# A minibinder against a GreA/GreB C-terminal domain protein

A proline, with a glycine just after it, sits in a loop of the target and meets two helices of the starting minibinder. The target is a Bacillales protein containing a transcription elongation factor GreA/GreB C-terminal domain. All structures and binding effects here are computed, and none has been measured in a laboratory.

Target sequence: MNHSLTYYPLRKSLIKQLIFIEENMVELLDLYVSSTFVHDRDFNFFKRYIAEVEEFLSGSENSTYPSLSKVFIGSQVALLYKEDNYVEHFTICFPEKSDPARGYISFLSPVGRQLLLHSLNEEIVLLTPGGETRVVIKKIEFKDYR

Starting binder, 77 residues: MSYKKEADLLEKAGFSKRDIEEVIKGMISGSPEMLELLEKLFKVLRKYDSSSSSKEKSELKKEIIKIKKELEKLRKR

Predicted complex (target, then binder):
């Protein structure tokens, strides 16, 4: 019966982050595209991000316990590093909550930004200063409620 | 430990386990300024690893130490 209570914290958190992104679009875009390491300047990233979150919210209105199939800000992901079969967990968060020792990394961080919007079970090539690293997203769970 | 290839390069250049962990954290979550320094570091580390000249390795090691100090300075800001 109380599906709005269980769904409400997730929906509330996602709506809050959409409002924040829309209110701060210019500044966030400047931060996102300013990295000299990532050569692909995607000026439409946050518009795509908003559209994907809105699609999720629209599609989950009738679900008591919607599950994430894509990485959103607030997601904890389990990453399988294919080279050595090591699994590492990261929680993608807003910059003020960043705490790498706890696995909390900003969505603007090098690894965090490359994980956004990717799908469960997708293989990704992460670009780092050390080179390319092949990972698979093994689990996505919303953890960092806003 | 994630990033075993990168950790191996650092170990061959004489980085301690603690220093390797700090470099890897910077690759994952570092600022744009830190990423620029880390890119320079790995370019030099790859040259160091591939060199057979002890004279060249000595010069590259000096550059590695300089970049390491810059990374430490940036972390403290």
């Amino acid at each position: 019966m109380n599906h709005s209570l269980t769904y409400y914290p997730l929906r509330k958190s996602l709506i809050k982050q959409l409002i924040f992104i829309e209110e701060n679009m210019v500044e966030l875009l400047d931060l996102y595209v300013s990295s000299t390491f990532v050569h692909d300047r995607d000026f439409n990233f946050f518009k795509r991000y908003i559209a994907e979150v809105e699609e999720f919210l629209s599609g989950s209105e009738n679900s008591t316990y919607p599950s994430l199939s894509k990485v959103f800000i607030g997601s904890q992901v389990a990453l399988l590093y294919k080279e050595d079969n090591y699994v590492e967990h990261f929680t993608i968060c807003f910059p003020e909550k960043s705490d790498p020792a706890r696995g909390y990394i900003s969505f603007l961080s090098p690894v965090g930004r490359q994980l956004l919007l990717h799908s469960l079970n997708e293989e990704i090539v992460l670009l780092t200063p050390g080179g390319e690293t092949r990972v698979v997203i093994k689990k996505i769970e919303f953890k960092d409620y806003r | 430990m994630s990033y075993k290839k990168e950790a191996d390069l650092l170990e061959k250049a004489g980085f301690s386990k603690r220093d390797i962990e700090e470099v890897i954290k910077g690759m994952i979550s570092g600022s744009p300024e830190m990423l620029e320094l880390l890119e320079k570091l790995f370019k030099v580390l790859r040259k160091y690893d591939s060199s057979s000249s002890s004279k060249e390795k000595s010069e590259l090691k000096k550059e590695i130490i300089k970049i390491k100090k810059e990374l430490e300075k940036l972390r403290k800001r």

Each trial makes substitutions in the reference, the best design so far, and is compared with it.

## The N-terminal loop and helix 1

In trial 1, S2A is predicted to impair binding. S2, in the binder's N-terminal loop, rests against target Y81 and Y86 and hydrogen-bonds to target E88. Alanine lacks the hydroxyl, which may matter in this starting design, but the variant cannot be placed reliably enough to tell. The reference is unchanged.

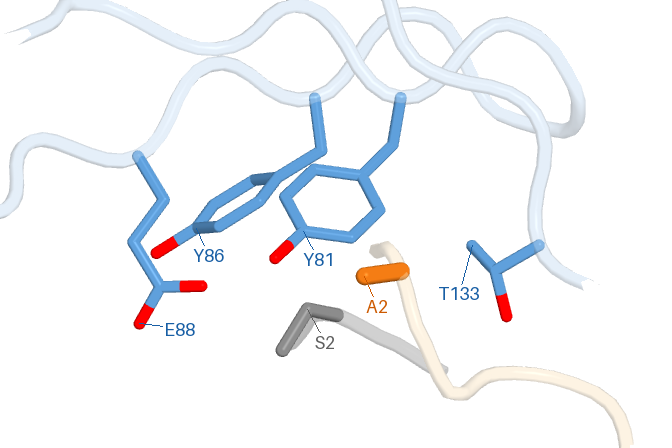
S2A laid onto the earlier design's pose near target Y81, Y86 and E88, with the old side chain gray, the new one orange and target residues blue. Each close-up shows one of several predicted models, with close polar atoms joined by dashes; only those that persist from model to model count as bonds in the text.

Trial 2, E6Q, is predicted to impair binding severely. E6, in helix 1, lies against target G130. Glutamine keeps the size and drops the charge, but its pose is uncertain, so no contact explains the loss. E6 stays.

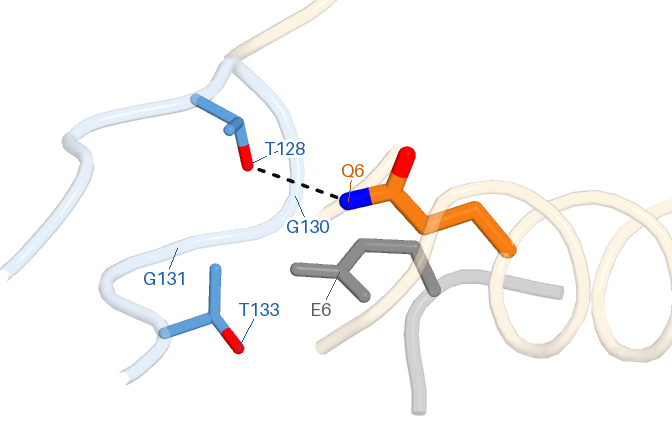
E6Q near target T128, G130 and T133.

## The F37 loop and the Y81 patch

L35A/E39R, in trial 3, is predicted to improve binding. Both positions are in helix 3. L35 covers target P110 and P129, whereas A35 touches target F37. R39 keeps the glutamate's contact with F37 and also reaches P129, perhaps because its longer chain can lie along both rings.

Elsewhere, binder Y3 gains a hydrogen bond to target Y81, and binder M27 and S29 meet target G130 and P100, respectively. Binder S2 loses Y86 and its bond to E88, and binder F42 loses P129. Neither substitution can be credited alone, and the pair becomes the reference.

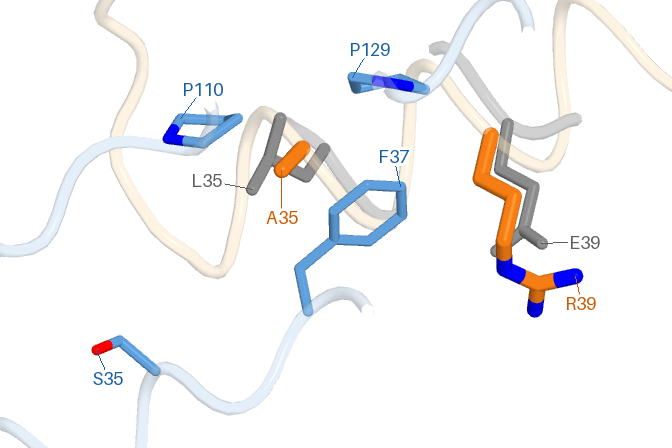
L35A/E39R beside target F37, P110 and P129.

Trial 4 makes Y3F, which is predicted to improve binding. Y3, in the N-terminal loop, contacts target Y81 and T128 and hydrogen-bonds to Y81. F3 gives up that bond, keeps both contacts and adds target T133, while it and binder K4 form backbone hydrogen bonds with target D84. The patch seems to need the aromatic ring more than the hydroxyl, whose removal may let the chain settle against D84. F3 is carried forward.

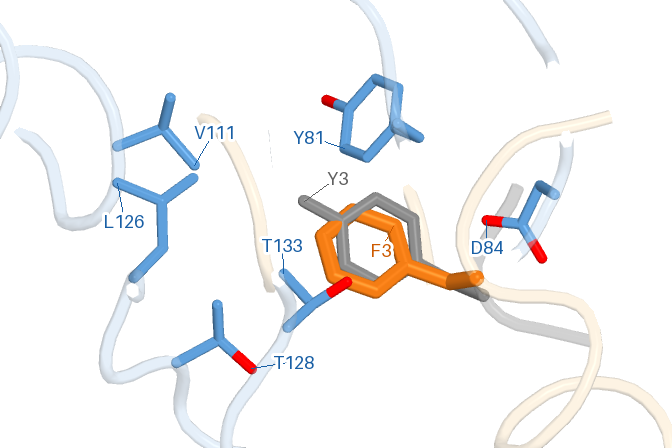
Y3F among target Y81, D84, T128 and T133.

## The P129 loop and the S34–F37 stretch

For M27V/P32K, trial 5, the prediction is sharply impaired binding. M27, in helix 2, spans target P129 and G130, but the shorter, branched valine meets target T128 instead. K32, in helix 3, keeps the proline's contact with target S35 and hydrogen-bonds to the backbone of target S34, yet brings a positive charge near target R41. The backbone bonds to D84 also disappear. Poorer loop coverage and charge repulsion are both plausible causes, and neither substitution is kept.

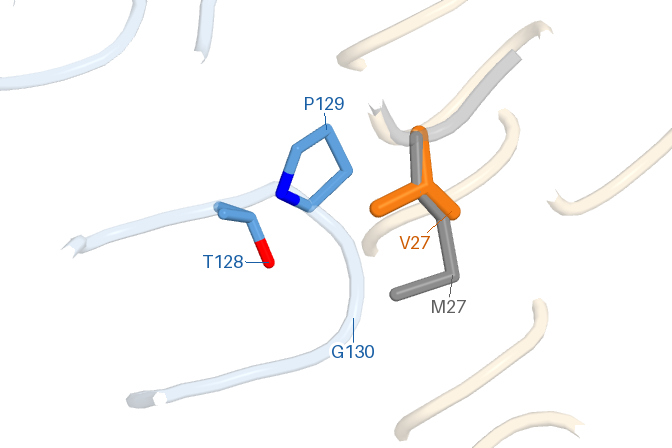
M27V beside target T128, P129 and G130.

Trial 6 combines S2A/A35Q/R39K and is predicted to improve binding. A2 touches target Y81 and Y86 just as the serine does. The serine's bond to E88 is already absent from this reference, which may be why alanine is tolerated here.

Q35 keeps the alanine's contact with target F37 and extends to P110 and P129, while position 39 shifts from F37 to P129. Binder P32 gains target T36 and F37, although binder K5 loses its salt bridge to target E83 and binder S29 leaves target I105. Fuller coverage by helix 3 could account for the gain, but no substitution is isolated. All three enter the reference.

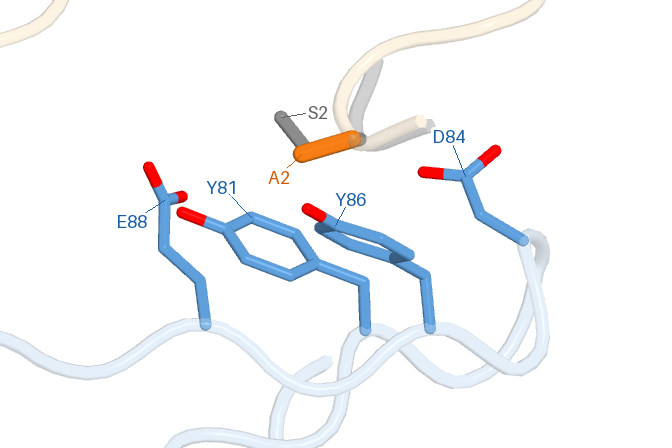
S2A near target Y81, D84, Y86 and E88.

Binding is predicted to be impaired by E6P/P32S/E33V in trial 7. P6 sits closer against target G130 than the glutamate, which now only grazes it, but proline can distort a helix. S32 trades the proline's contacts with target S35, T36 and F37 for a hydrogen bond to the S34 backbone. Position 33 has no lasting target contact in either form. Binder K4 also loses a backbone bond to target D84, and binder R46 its bond to target G130. The loss may be spread across these sites, and the reference stands.

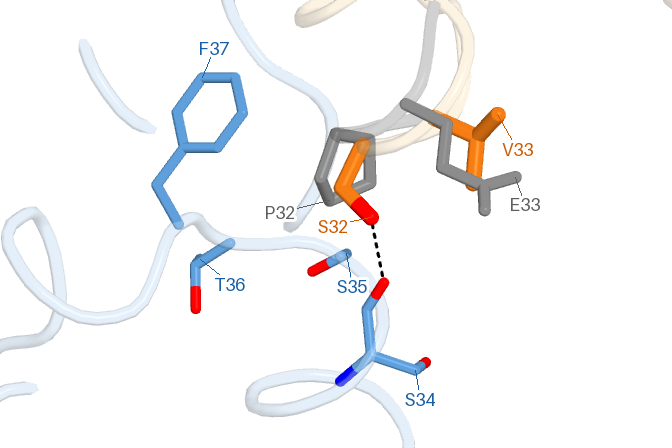
P32S/E33V next to target S34, S35, T36 and F37.

## The V111 patch and the G130 loop

In trial 8, I28M/P32N is predicted to impair binding greatly. I28, in helix 2, nestles against target F90, I105 and V111 and makes a backbone-to-backbone hydrogen bond with V111. M28 retains the F90 and V111 contacts but loses I105 and the bond, suggesting that branched isoleucine fits this hydrophobic patch better. N32 only brushes target T36, giving up the proline's wider contact. The two effects cannot be separated, and both substitutions are dropped.

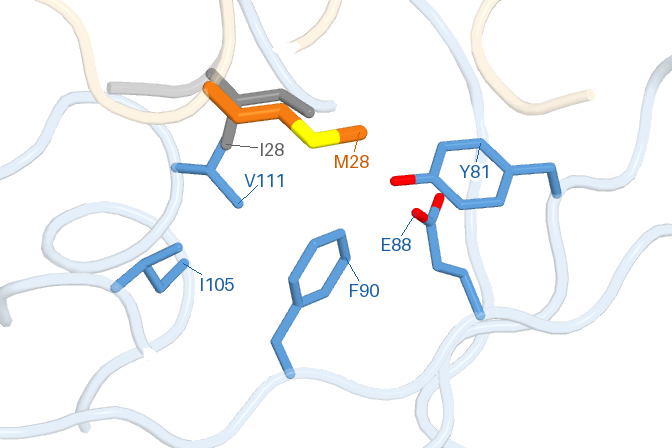
I28M among target F90, I105 and V111.

Trial 9, M1F/F42Q, is predicted to impair binding heavily. Binder M1 only skims target D84 and Y86, while F42, in helix 3, covers target P129 and G130. An aromatic face suits a proline ring and the exposed backbone of glycine, so losing it is a plausible cause. The variant has no dependable pose to confirm this and is set aside.

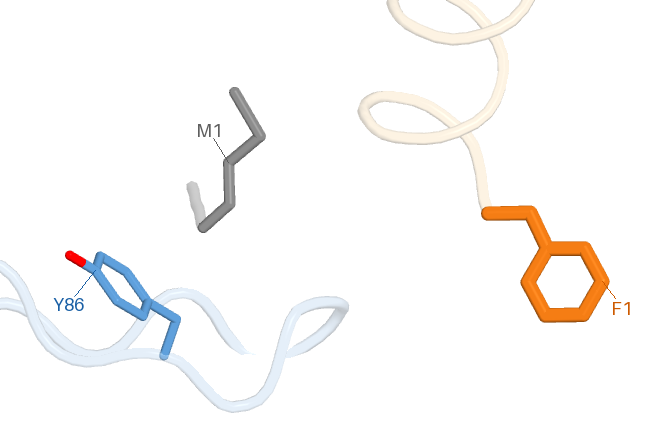
M1F laid onto the earlier design's pose near target Y86.

With M27Y/F42K, trial 10 is predicted to impair binding drastically. Binder M27 and F42 both lie against target P129 in the reference. The substitutions put a bulky ring in place of the flexible chain and a charge in place of the ring. Either could disrupt the fit, but the placement is too uncertain to show new contacts. The reference is retained.

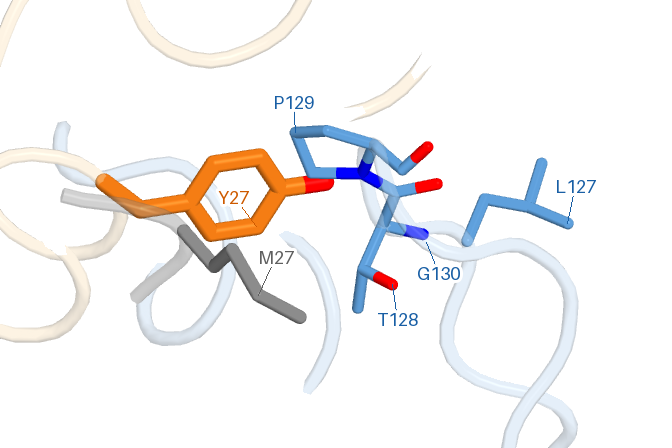
M27Y laid onto the earlier design's pose near target T128, P129 and G130.

E6D/E33D/L38V, trial 11, is predicted to impair binding by a wide margin. D6 turns a glancing contact into a hydrogen bond with the backbone of target G130, and position 33 remains unengaged. L38, in helix 3, presses against target P129, which the shorter valine scarcely reaches. Binder K25, I28 and P32 also lose target P100, I105 and T36, respectively. The new bond apparently cannot offset the looser fit, and nothing is carried forward.

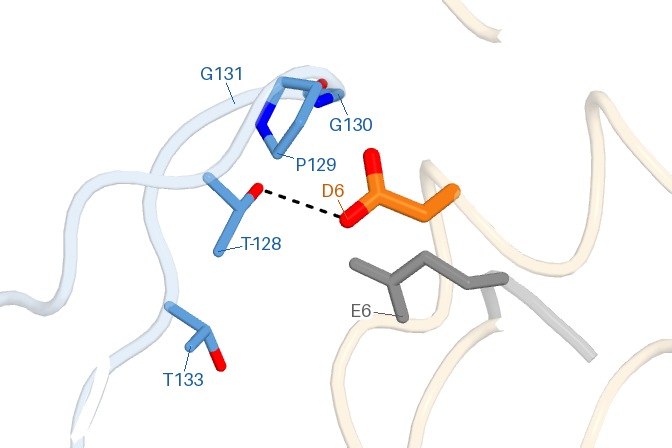
E6D beside target P129, G130 and T133.

## The Y86 strand and the rim of the site

Trial 12, A2G/R46Q, is predicted to leave binding about the same. Without the methyl group, G2 only brushes target Y81 and Y86, while binder M1 gains a backbone hydrogen bond with Y86. Q46, in helix 3, loses the arginine's hydrogen bond to the backbone of target G130. These interactions may be minor or may offset one another. The reference does not change.

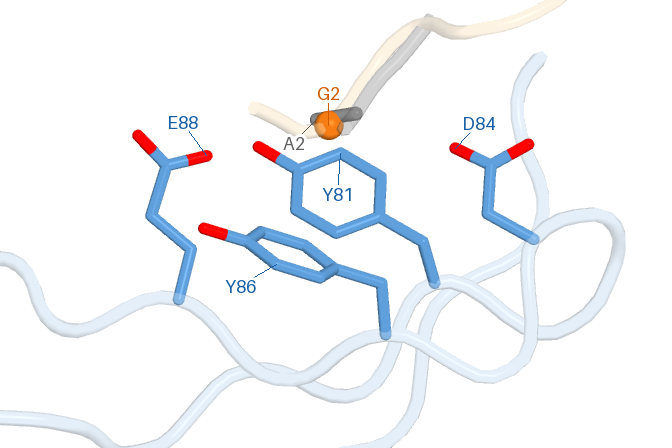
A2G near target Y81, D84, Y86 and E88.

In trial 13, A2I/F42I is predicted to impair binding strongly. I2 keeps target Y81, loses Y86 and gains a backbone bond with E88. Its bulk may displace binder F3, which loses target Y81, T133 and its bond with D84. I42 makes only faint contact with target P129 and G130, suggesting that hydrophobicity alone does not replace the ring. The K5 salt bridge to target E83 returns, but the variant is not kept.

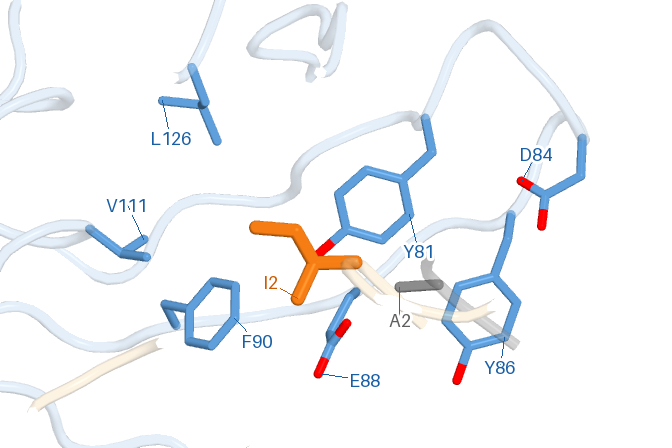
A2I among target Y81, D84, Y86 and E88.

K4R/S29L/F42W is predicted to impair binding in trial 14. R4, in helix 1, keeps its own backbone bond with target D84 but loses the lysine's other interactions there. L29, in helix 2, firms up the serine's light contact with target P100, and W42 still covers target P129 and G130. However, binder I28 loses target I105 and binder P32 loses T36 and F37, despite a restored K5–E83 salt bridge. The larger side chains may shift the binder, and the reference stays.

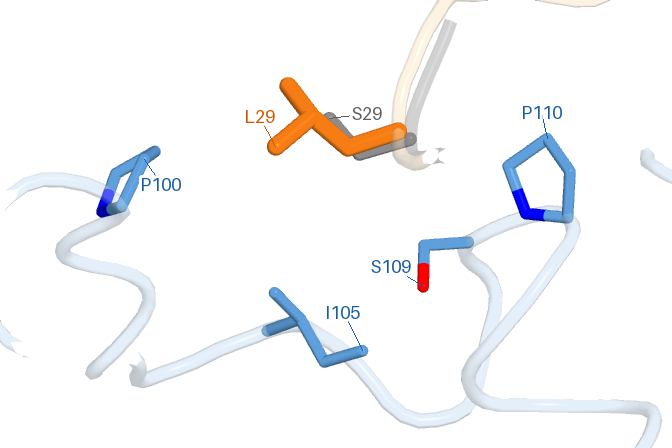
S29L near target P100, I105, S109 and P110.

For trial 15, F3W/E33D, binding is predicted to be essentially unchanged. W3 keeps the phenylalanine's contacts, adds target E132 and hydrogen-bonds to target Y81. Position 33 still makes no steady contact. Binder K5 regains its salt bridge, but binder M27 slides from target P129 to G130 and binder P32 loses T36 and F37. The patch appears to accept a larger ring with no net benefit, so F3 remains.

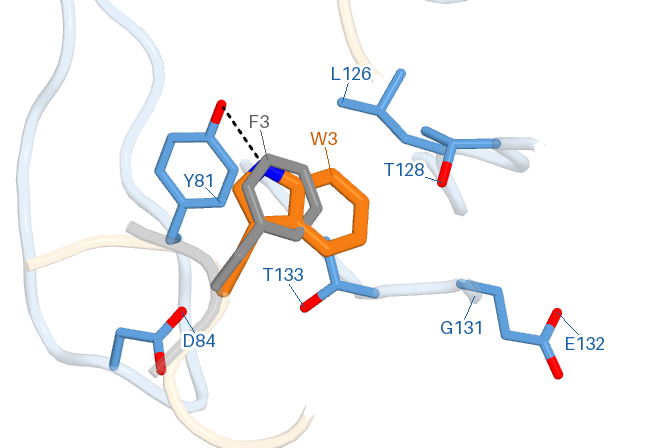
F3W among target Y81, T128, E132 and T133.

Trial 16, E6Q/P32D/Q35V, is predicted to make little difference to binding. Q6 moves against target G130 and hydrogen-bonds to its backbone. D32 only grazes target S34 and S35, giving up the proline's closer fit, and V35 keeps target P110 and P129 but loses F37. Binder M27 and S29 gain target G130 and I105, respectively, so gains may balance losses. The contrast with trial 2 suggests that the effect of E6Q depends on its surroundings. The reference is kept.

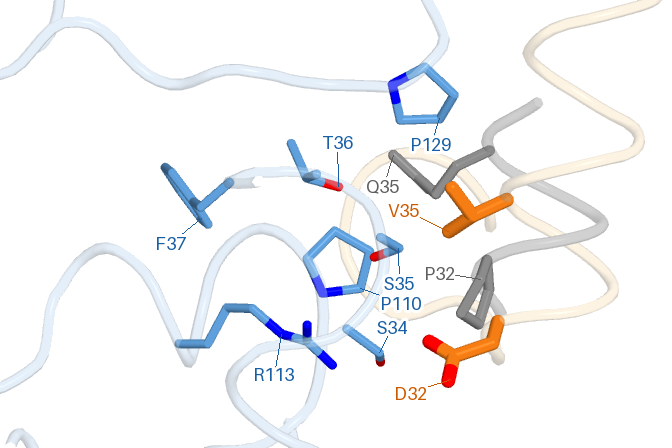
Q35V/P32D near target S35, F37, P110 and P129.

## The whole interface

The best design comes from trial 6 and carries S2A/Y3F/L35Q/E39K relative to the start. It is predicted to bind far better than the starting design, with a confidently modelled interface.

Final sequence: MAFKKEADLLEKAGFSKRDIEEVIKGMISGSPEMQELLKKLFKVLRKYDSSSSSKEKSELKKEIIKIKKELEKLRKR

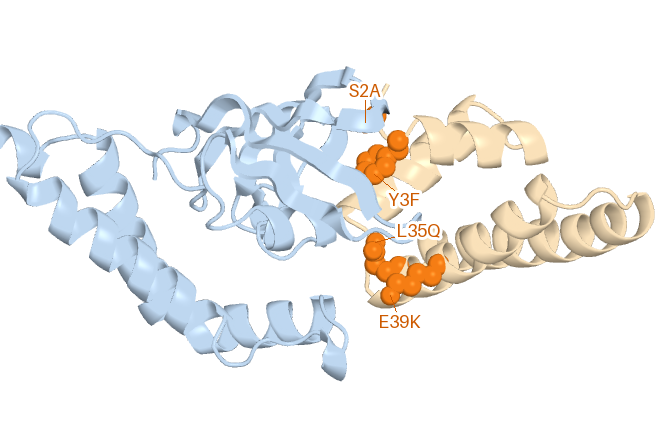
The final complex, with the target pale blue, the binder pale orange and side chains that differ from the start as orange spheres.

The predictions favor surrounding target P129 and G130 with binder M27, L38 and F42, supported by the long side chains of Q35 and K39. They favor I28 in the target's F90/I105/V111 patch, with its backbone bond to V111, and P32 along target S35–F37, although aspartate at 32 is tolerated in one combination. At the N-terminus, they favor a small residue at 2, an aromatic ring at 3 (phenylalanine over tyrosine) against target Y81, T128 and T133, and backbone bonds from positions 3 and 4 to target D84.

The predictions disfavor shortening binder positions 27 or 38, removing the ring at 42, adding bulk at 2 and placing a positive charge at 32 near target R41. These warnings come from combined substitutions, so each is tentative. An extra hydrogen bond at the rim is not predicted to pay off when close contact elsewhere is lost.